Designing an antibody against a Streptomyces response regulator

The target is a response regulator transcription factor from Streptomyces, or possibly one domain of it: MRELSAREREIAHLVGRGLTNKEIGKELFVSSKTVEQHLSHVYEKLALTNRRELRDHVQRGILTQGN

The starting antibody Fv, numbered sequentially along each chain, is: VH: EVQLVQSGAEVKKPGDSLKISCKGSGYTFTDYSIGWVRQKPGKGLEWMGIINAETGRKRYSPSSLGQVSISVDKSISTAYLQWSSLKASDTAMYYCARPFRDDDDDPQDMVFDYWGQGTLVTVSS VL: QSVLTQPPSVSAAPGQKVTISCSGSNSNIGYNPVSWYQQLPETAPKLLIYEDKKLSSGIPDRFSGSKSGTSATLGITGLQTGDEADYYCGTWDDDIVGIVFGTGTKVTVL

The predicted pose of the binder on its target:
């Protein structure tokens, strides 16, 4: 499994909490466009296809173990 | 007109405390974050941190975390940068800056389109 | 570390073109929008370019920005004595989770 950057981990955890791209952007001081671009990289790195799969992935605790 | 007006220059000794200020005007202060950038003598720009003026949520650079405190008082549209114990290596020009915001209602990246005039802090024995 | 590398200085005659490179990595320039700042002597920085190539309000189109891979470039055409300044690139770094600036480039007009 390819390693997420620190930013990508933050975005992934906030997706797991159910935040929208706009809400994530406000939390992390970035635009929602930047959030979406990072999510595309997260999906590729984790071999996921969409936001629901990412939320399920995070909620199973896999990201907290993947340092 | 958007303005960020900073407090005046400071001459301090190692161990002194200090709180410098940045007052925003000409815009709704709580709609924007305030970032802090330092520039040591003869050196380039170094980002220190950013604070959401409405919520007080903040983020520090690794080098600033635990070294300074960023805060706001939104009732007077003012952001602060504060040290409990200055070091000689804190000698620098300190700028506050406001992130760029497009006409959209989206969050903004940390791209600074308005800057304060700077506060020179000199720390020496 | 997470430092954006720029040439220390560039120079050219009035009316000529200079370019300033900014070299980084995927975690910063590669994945994040790049901005450029001008710092005239003894003044605060001024935003020139944001989102890689967009001009900030009031900036003449003699200034241009571009990005390829993990490198960004600022171009200044029609060089004027008023362009003598330090220039910094800046972008977000996903690993630091914060802003990083370039090392700075001094432009001298000959």
């Amino acid at each position: 499994m390819r390693e997420l950057s620190a930013r990508e981990r933050e975005i992934a955890h906030l997706v797991g909490r159910g935040l929208t791209n706009k809400e994530i952007g406000k939390e992390l001081f970035v635009s929602s466009k930047t959030v979406e671009q990072h999510l595309s990289h997260v999906y590729e790195k984790l071999a996921l296809t969409n936001r629901r799969e990412l939320r399920d992935h995070v909620q199973r605790g896999i990201l907290t173990q993947g340092n | 007109e958007v303005q960020l007006v900073q407090s005046g220059a400071e001459v301090k000794k190692p161990g002194d405390s200090l709180k410098i200020s940045c007052k925003g005007s000409g815009y709704t202060f709580t709609d924007y974050s305030i970032g802090w950038v330092r520039q040591k003598p003869g050196k380039g720009l170094e980002w220190m941190g950013i604070i959401n003026a409405e919520t007080g949520r903040k983020r520090y650079s690794p080098s600033s975390l635990g070294q300074v405190s960023i805060s706001v008082d939104k009732s007077i549209s003012t952001a602060y940068l504060q040290w409990s114990s200055l070091k000689a290596s804190d000698t620098a020009m300190y700028y506050c800056a406001r992130p760029f915001r497009d006409d959209d209602d989206d969050p903004q990246d940390m791209v600074f389109d308005y800057w304060g005039q700077g506060t020179l802090v000199t720390v020496s024995s | 570390q997470s430092v954006l590398t720029q040439p220390p200085s560039v120079s050219a005659a009035p009316g000529q073109k200079v370019t300033i490179s900014c070299s980084g990595s995927n975690s910063n320039i590669g994945y994040n929008p790049v901005s450029w700042y001008q710092q005239l002597p003894e003044t605060a920085p001024k935003l020139l370019i944001y989102e890689d190539k967009k001009l900030s309000s009031g900036i003449p189109d003699r200034f241009s920005g571009s990005k390829s891979g993990t490198s960004a470039t600022l171009g200044i055409t029609g060089l004027q004595t008023g362009d003598e300044a330090d220039y910094y690139c800046g972008t977000w770094d996903d690993d630091i989770v914060g802003i990083v600036f370039g090392t700075g480039t001094k432009v001298t007009v000959l």

All structures and binding effects described here are computed predictions, and none has been measured.

The first variant changes light-chain Val97 to Leu, in CDR-L3, and ranks far better than the starting design. Valine touches only the target's Ala6, whereas leucine also reaches Arg7 and Glu10 on the same helix. Its extra carbon probably lets it cover more of the nonpolar stems of those charged side chains. Light-chain Asp95 also gains a hydrogen bond to the Ala6 backbone, while heavy-chain Asp105 loses a backbone hydrogen bond to the target's Lys22. Leu97 is carried forward.

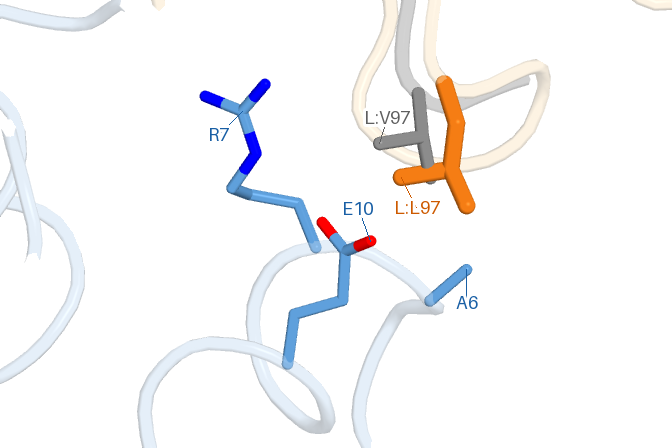
Light-chain Val97 to Leu beside target Ala6, Arg7 and Glu10, with the old side chain in gray, the new one in orange and the target's residues in blue. Throughout, dashed lines are the polar contacts of just the one model drawn; the text goes by what most predictions agree on, which may be fewer bonds.

Heavy-chain Asp104 to Thr, in CDR-H3, ranks far worse than the best design so far. The aspartate only grazes the target's Lys22, yet without it the model cannot place the antibody with confidence. So slight a contact does not explain the result. The negative charge may matter near the lysine, or the aspartate may help shape the loop.

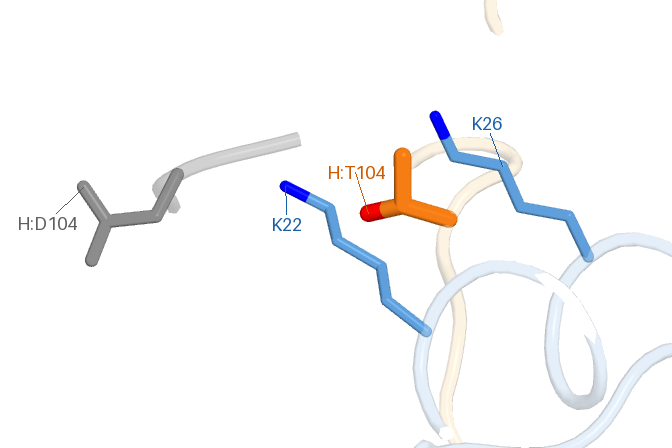
Heavy-chain Asp104 to Thr, overlaid on the earlier pose, with target Lys22 and Lys26.

In CDR-H2, heavy-chain Ile50 to Leu is predicted to be strongly deleterious. Both side chains lie against Phe29, an aromatic residue in a target loop. Heavy-chain Arg59 loses its contact with that ring and heavy-chain Arg57 gains one. Leucine is the same size as isoleucine but branches farther from the backbone, so shape may be what disturbs the fit.

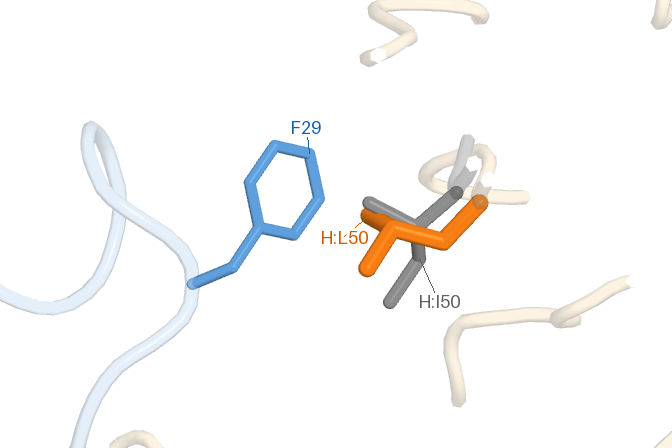
Heavy-chain Ile50 to Leu next to target Phe29.

Changing heavy-chain Pro107 to Asn, in CDR-H3, is predicted to be neutral. Proline rests against the target's Lys22, Gly25 and Lys26. Asparagine keeps Gly25, touches Ser31 and forms a hydrogen bond to Ser32, while heavy-chain Asp106 loses its own bond to that serine. Heavy-chain Arg57 again picks up Phe29. The gains and losses appear to cancel, and proline stays.

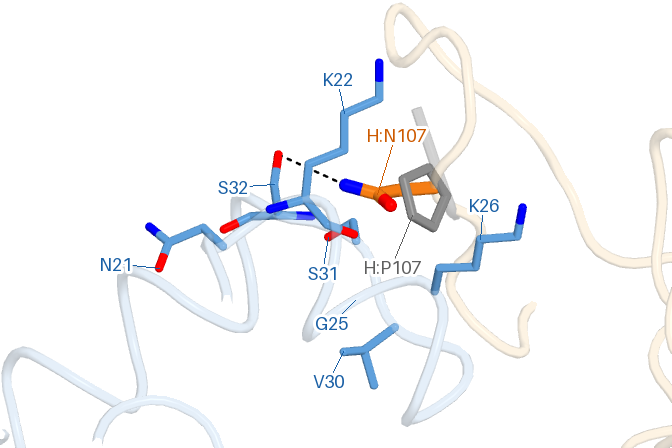
Heavy-chain Pro107 to Asn among target Lys22, Gly25, Lys26, Ser31 and Ser32.

With heavy-chain Ile50 to Val, the design ranks about the same. Valine still contacts the target's Phe29, and heavy-chain Arg57 joins it there, this time without displacing Arg59. Valine and isoleucine both branch at the beta carbon, which suggests that this shape matters more here than one methyl group. Isoleucine is retained.

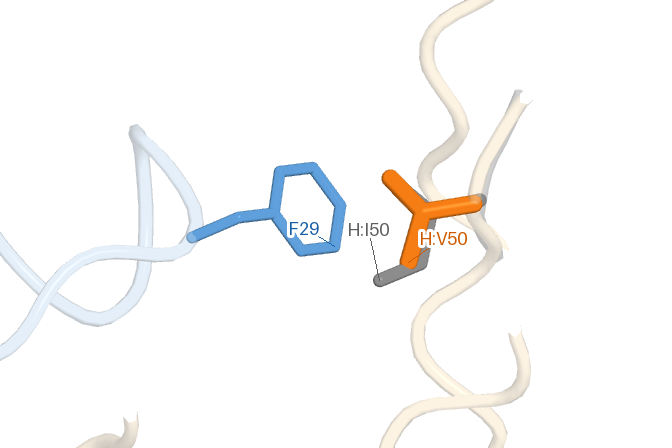
Heavy-chain Ile50 to Val next to target Phe29.

Heavy-chain Asp109 to Ser, in CDR-H3, ranks far lower. The aspartate forms hydrogen bonds with the backbone and side chain of the target's Ser31 and with Thr34, where a loop runs into a helix. A carboxylate suits such a cluster of donors because both its oxygens can accept bonds. Serine is shorter and uncharged, so it probably cannot span them, and no reliable binding mode emerges.

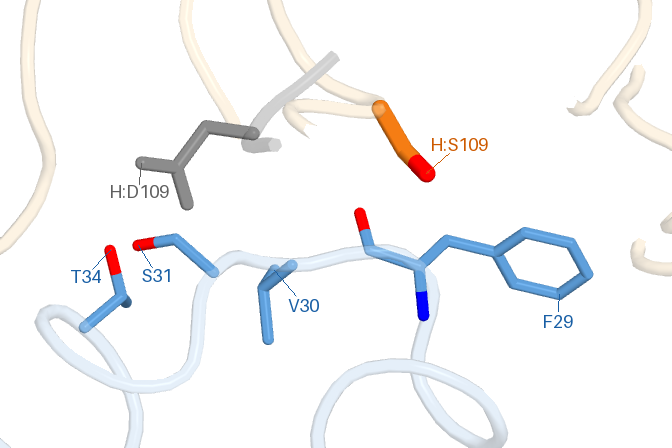
Heavy-chain Asp109 to Ser with target Phe29, Val30, Ser31 and Thr34.

Combining heavy-chain Asp109 to Ser with light-chain Asp94 to Asn and Leu97 to His also ranks far worse, and the complex is uncertain. In the best design so far, these positions hold the target's Ser31 and Thr34 and its surface around Ala6, Arg7, Glu10 and His38. Ser109 already does large damage alone, so this variant says little about the two CDR-L3 replacements.

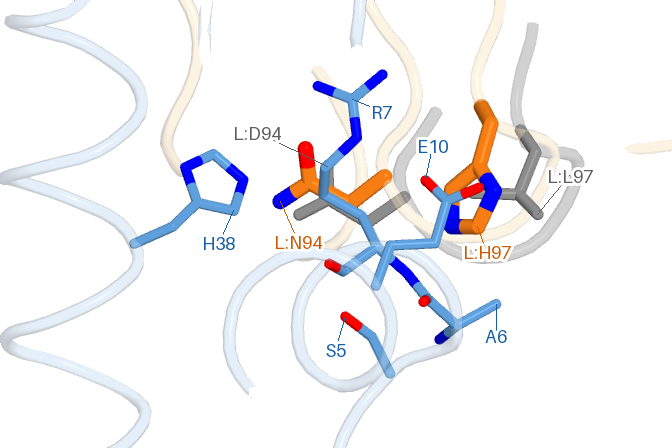
Light-chain Asp94 to Asn and Leu97 to His, overlaid on the earlier pose, with target Ala6, Arg7, Glu10 and His38.

A variant with heavy-chain Lys58 to Arg, heavy-chain Asp109 to Asn and light-chain Asp94 to Gly is predicted to be strongly deleterious. It yields no dependable structure of the complex. Lys58, in CDR-H2, only brushes the target's Phe29, while both aspartates make several hydrogen bonds. Their loss is the more plausible cause, but the three effects cannot be separated.

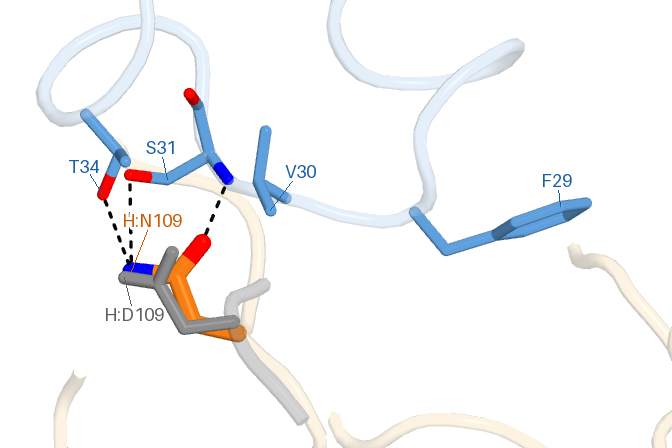
Heavy-chain Asp109 to Asn with target Phe29, Val30, Ser31 and Thr34.

Light-chain Leu97 to Arg ranks far lower, with no trustworthy placement on the target. Arginine might seem a good partner for the target's Glu10, but leucine also covers Ala6 and Arg7. A long, positive side chain probably packs poorly there and may be repelled by Arg7.

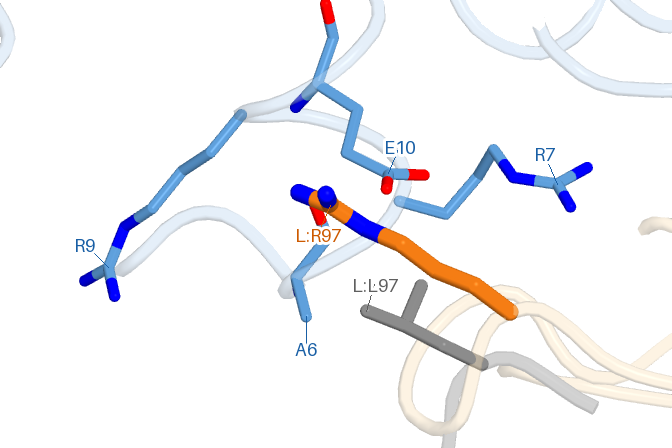
Light-chain Leu97 to Arg, overlaid on the earlier pose, with target Ala6, Arg7, Arg9 and Glu10.

Back in CDR-H3, heavy-chain Asp105 to Tyr ranks far worse. The aspartate makes only a glancing contact with the target's Lys22, and the tyrosine variant has no well-defined binding position. The contacts offer little explanation, though a bulky ring may crowd the site or alter the loop.

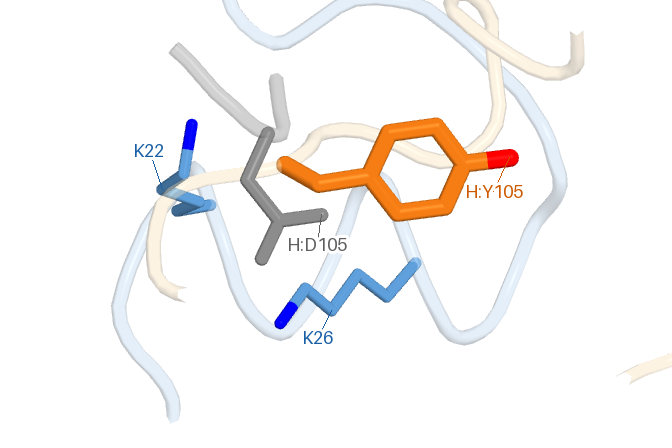
Heavy-chain Asp105 to Tyr near target Lys22 and Lys26.

Heavy-chain Asp104 to Leu is predicted to be highly deleterious. As with threonine, a marginal contact with the target's Lys22 gives way to an uncertain complex. Two quite different uncharged side chains now fare poorly here, which points to a role for the aspartate's charge or its influence on the loop.

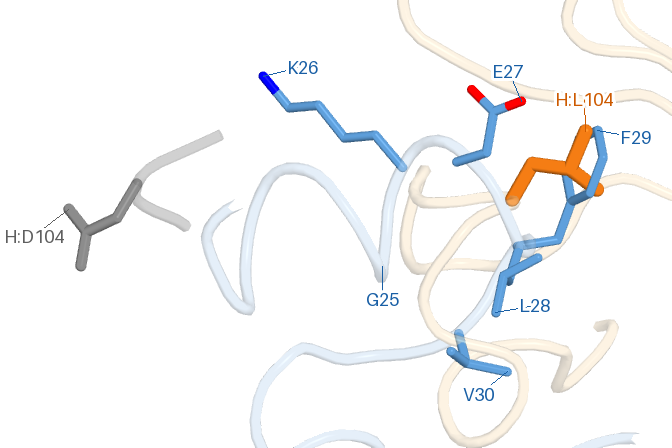
Heavy-chain Asp104 to Leu, overlaid on the earlier pose, with the target stretch from Gly25 to Val30.

On its own, light-chain Asp94 to Asn ranks far lower. The aspartate's backbone forms hydrogen bonds with the backbone of the target's Ala6 and Arg7. The residue also lies against Arg7 and His38 and bonds to the histidine. Asparagine has nearly the same shape, yet the model no longer settles on a complex. The negative charge beside Arg7 and His38 is therefore likely to matter.

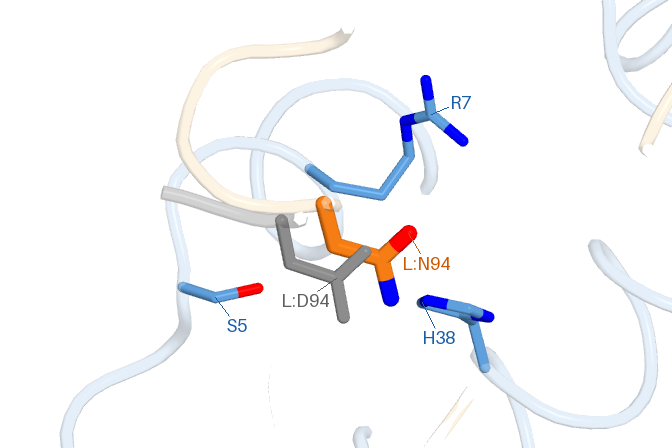
Light-chain Asp94 to Asn, overlaid on the earlier pose, with target Ser5, Arg7 and His38.

Heavy-chain Pro99 to Gln, at the base of CDR-H3, ranks better. Proline has no consistent contact with the target, whereas glutamine forms a hydrogen bond to the backbone of Phe29. Heavy-chain Asp106 gains a bond to the Ser32 backbone, Pro107 makes a backbone-to-backbone bond with Ser31, and Arg57 contacts Phe29. Light-chain Asp95 loses its bond to Ala6. Glutamine supplies a donor that proline lacks and may also let the loop sit more snugly. Gln99 joins Leu97 in the best design so far.

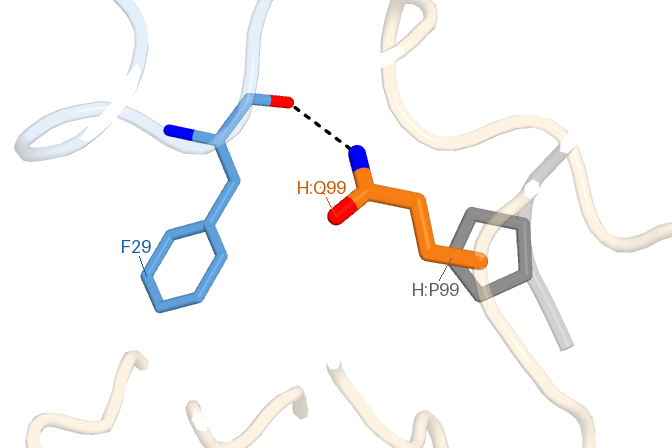
Heavy-chain Pro99 to Gln beside target Phe29.

Heavy-chain Asp105 to Ser leaves the ranking about where it is. The aspartate lightly touches the target's Lys22 and Lys26, while serine forms a hydrogen bond to Lys22. That bond may offset the lost charge, and the tolerance for serine suggests that tyrosine's problem is bulk. Aspartate is kept.

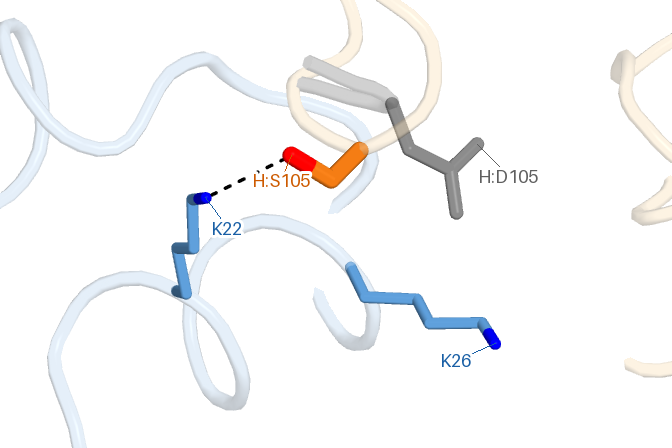
Heavy-chain Asp105 to Ser near target Lys22 and Lys26.

Together, heavy-chain Arg57 to Ile, light-chain Trp92 to Phe and light-chain Gly98 to Ser are predicted to be beneficial. Ile57 keeps the contact with the target's Phe29 but gives up arginine's salt bridge and hydrogen bond to Glu27. Heavy-chain Glu54 gains a salt bridge to the target's Lys26. In CDR-L3, Phe92 lies against Arg7 as tryptophan does, and neither glycine nor serine at 98 makes a lasting contact. A nonpolar neighbor may suit Phe29, but no single replacement can be credited, and all three are kept.

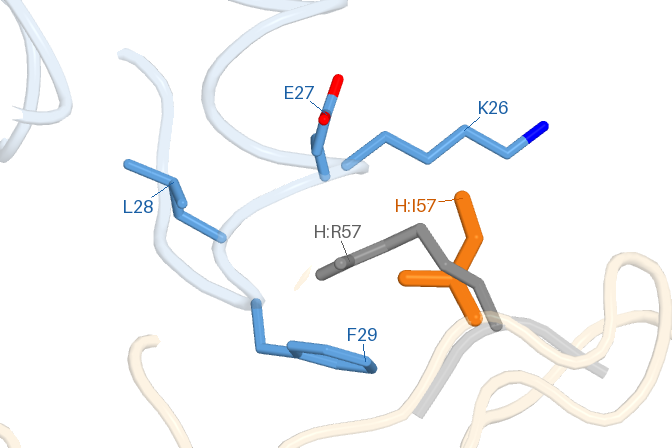
Heavy-chain Arg57 to Ile with target Lys26, Glu27, Leu28 and Phe29.

This is the best design overall, ranking far higher than the start and with a confidently predicted interface. It carries heavy-chain Ile57 and Gln99 and light-chain Phe92, Leu97 and Ser98: VH: EVQLVQSGAEVKKPGDSLKISCKGSGYTFTDYSIGWVRQKPGKGLEWMGIINAETGIKRYSPSSLGQVSISVDKSISTAYLQWSSLKASDTAMYYCARQFRDDDDDPQDMVFDYWGQGTLVTVSS VL: QSVLTQPPSVSAAPGQKVTISCSGSNSNIGYNPVSWYQQLPETAPKLLIYEDKKLSSGIPDRFSGSKSGTSATLGITGLQTGDEADYYCGTFDDDILSIVFGTGTKVTVL

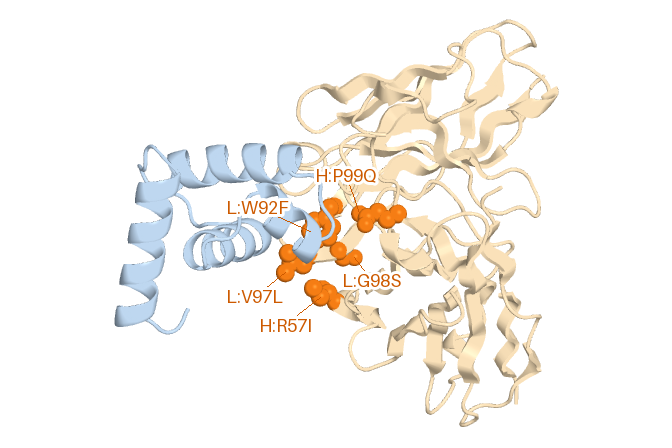
The whole final complex, with the target in pale blue, the antibody in pale orange and the side chains that differ from the start as orange spheres.

The predictions favor a binder that encloses the target's Phe29 and forms hydrogen bonds along the adjoining loop. Heavy-chain Ser33, Ile50, Asn52, Ile57 and Met110 surround the ring, with isoleucine or valine preferred over leucine at 50. Glutamine at heavy-chain 99 reaches the Phe29 backbone, and aspartate at 109 holds Ser31 and Thr34.

On the target's Ala6, Arg7 and Glu10, the predictions favor leucine at light-chain 97, with aspartate at 94 bridging Arg7 and His38. An aromatic residue at light-chain 92 covers Arg7, and heavy-chain Arg59 pairs with Glu10. Heavy-chain 107 accepts proline or asparagine, and 105 accepts aspartate or serine. The changes to avoid are arginine at light-chain 97, a bulky ring at heavy-chain 105, and loss of the aspartate at light-chain 94, heavy-chain 109 or heavy-chain 104, even though Asp104 hardly meets the target.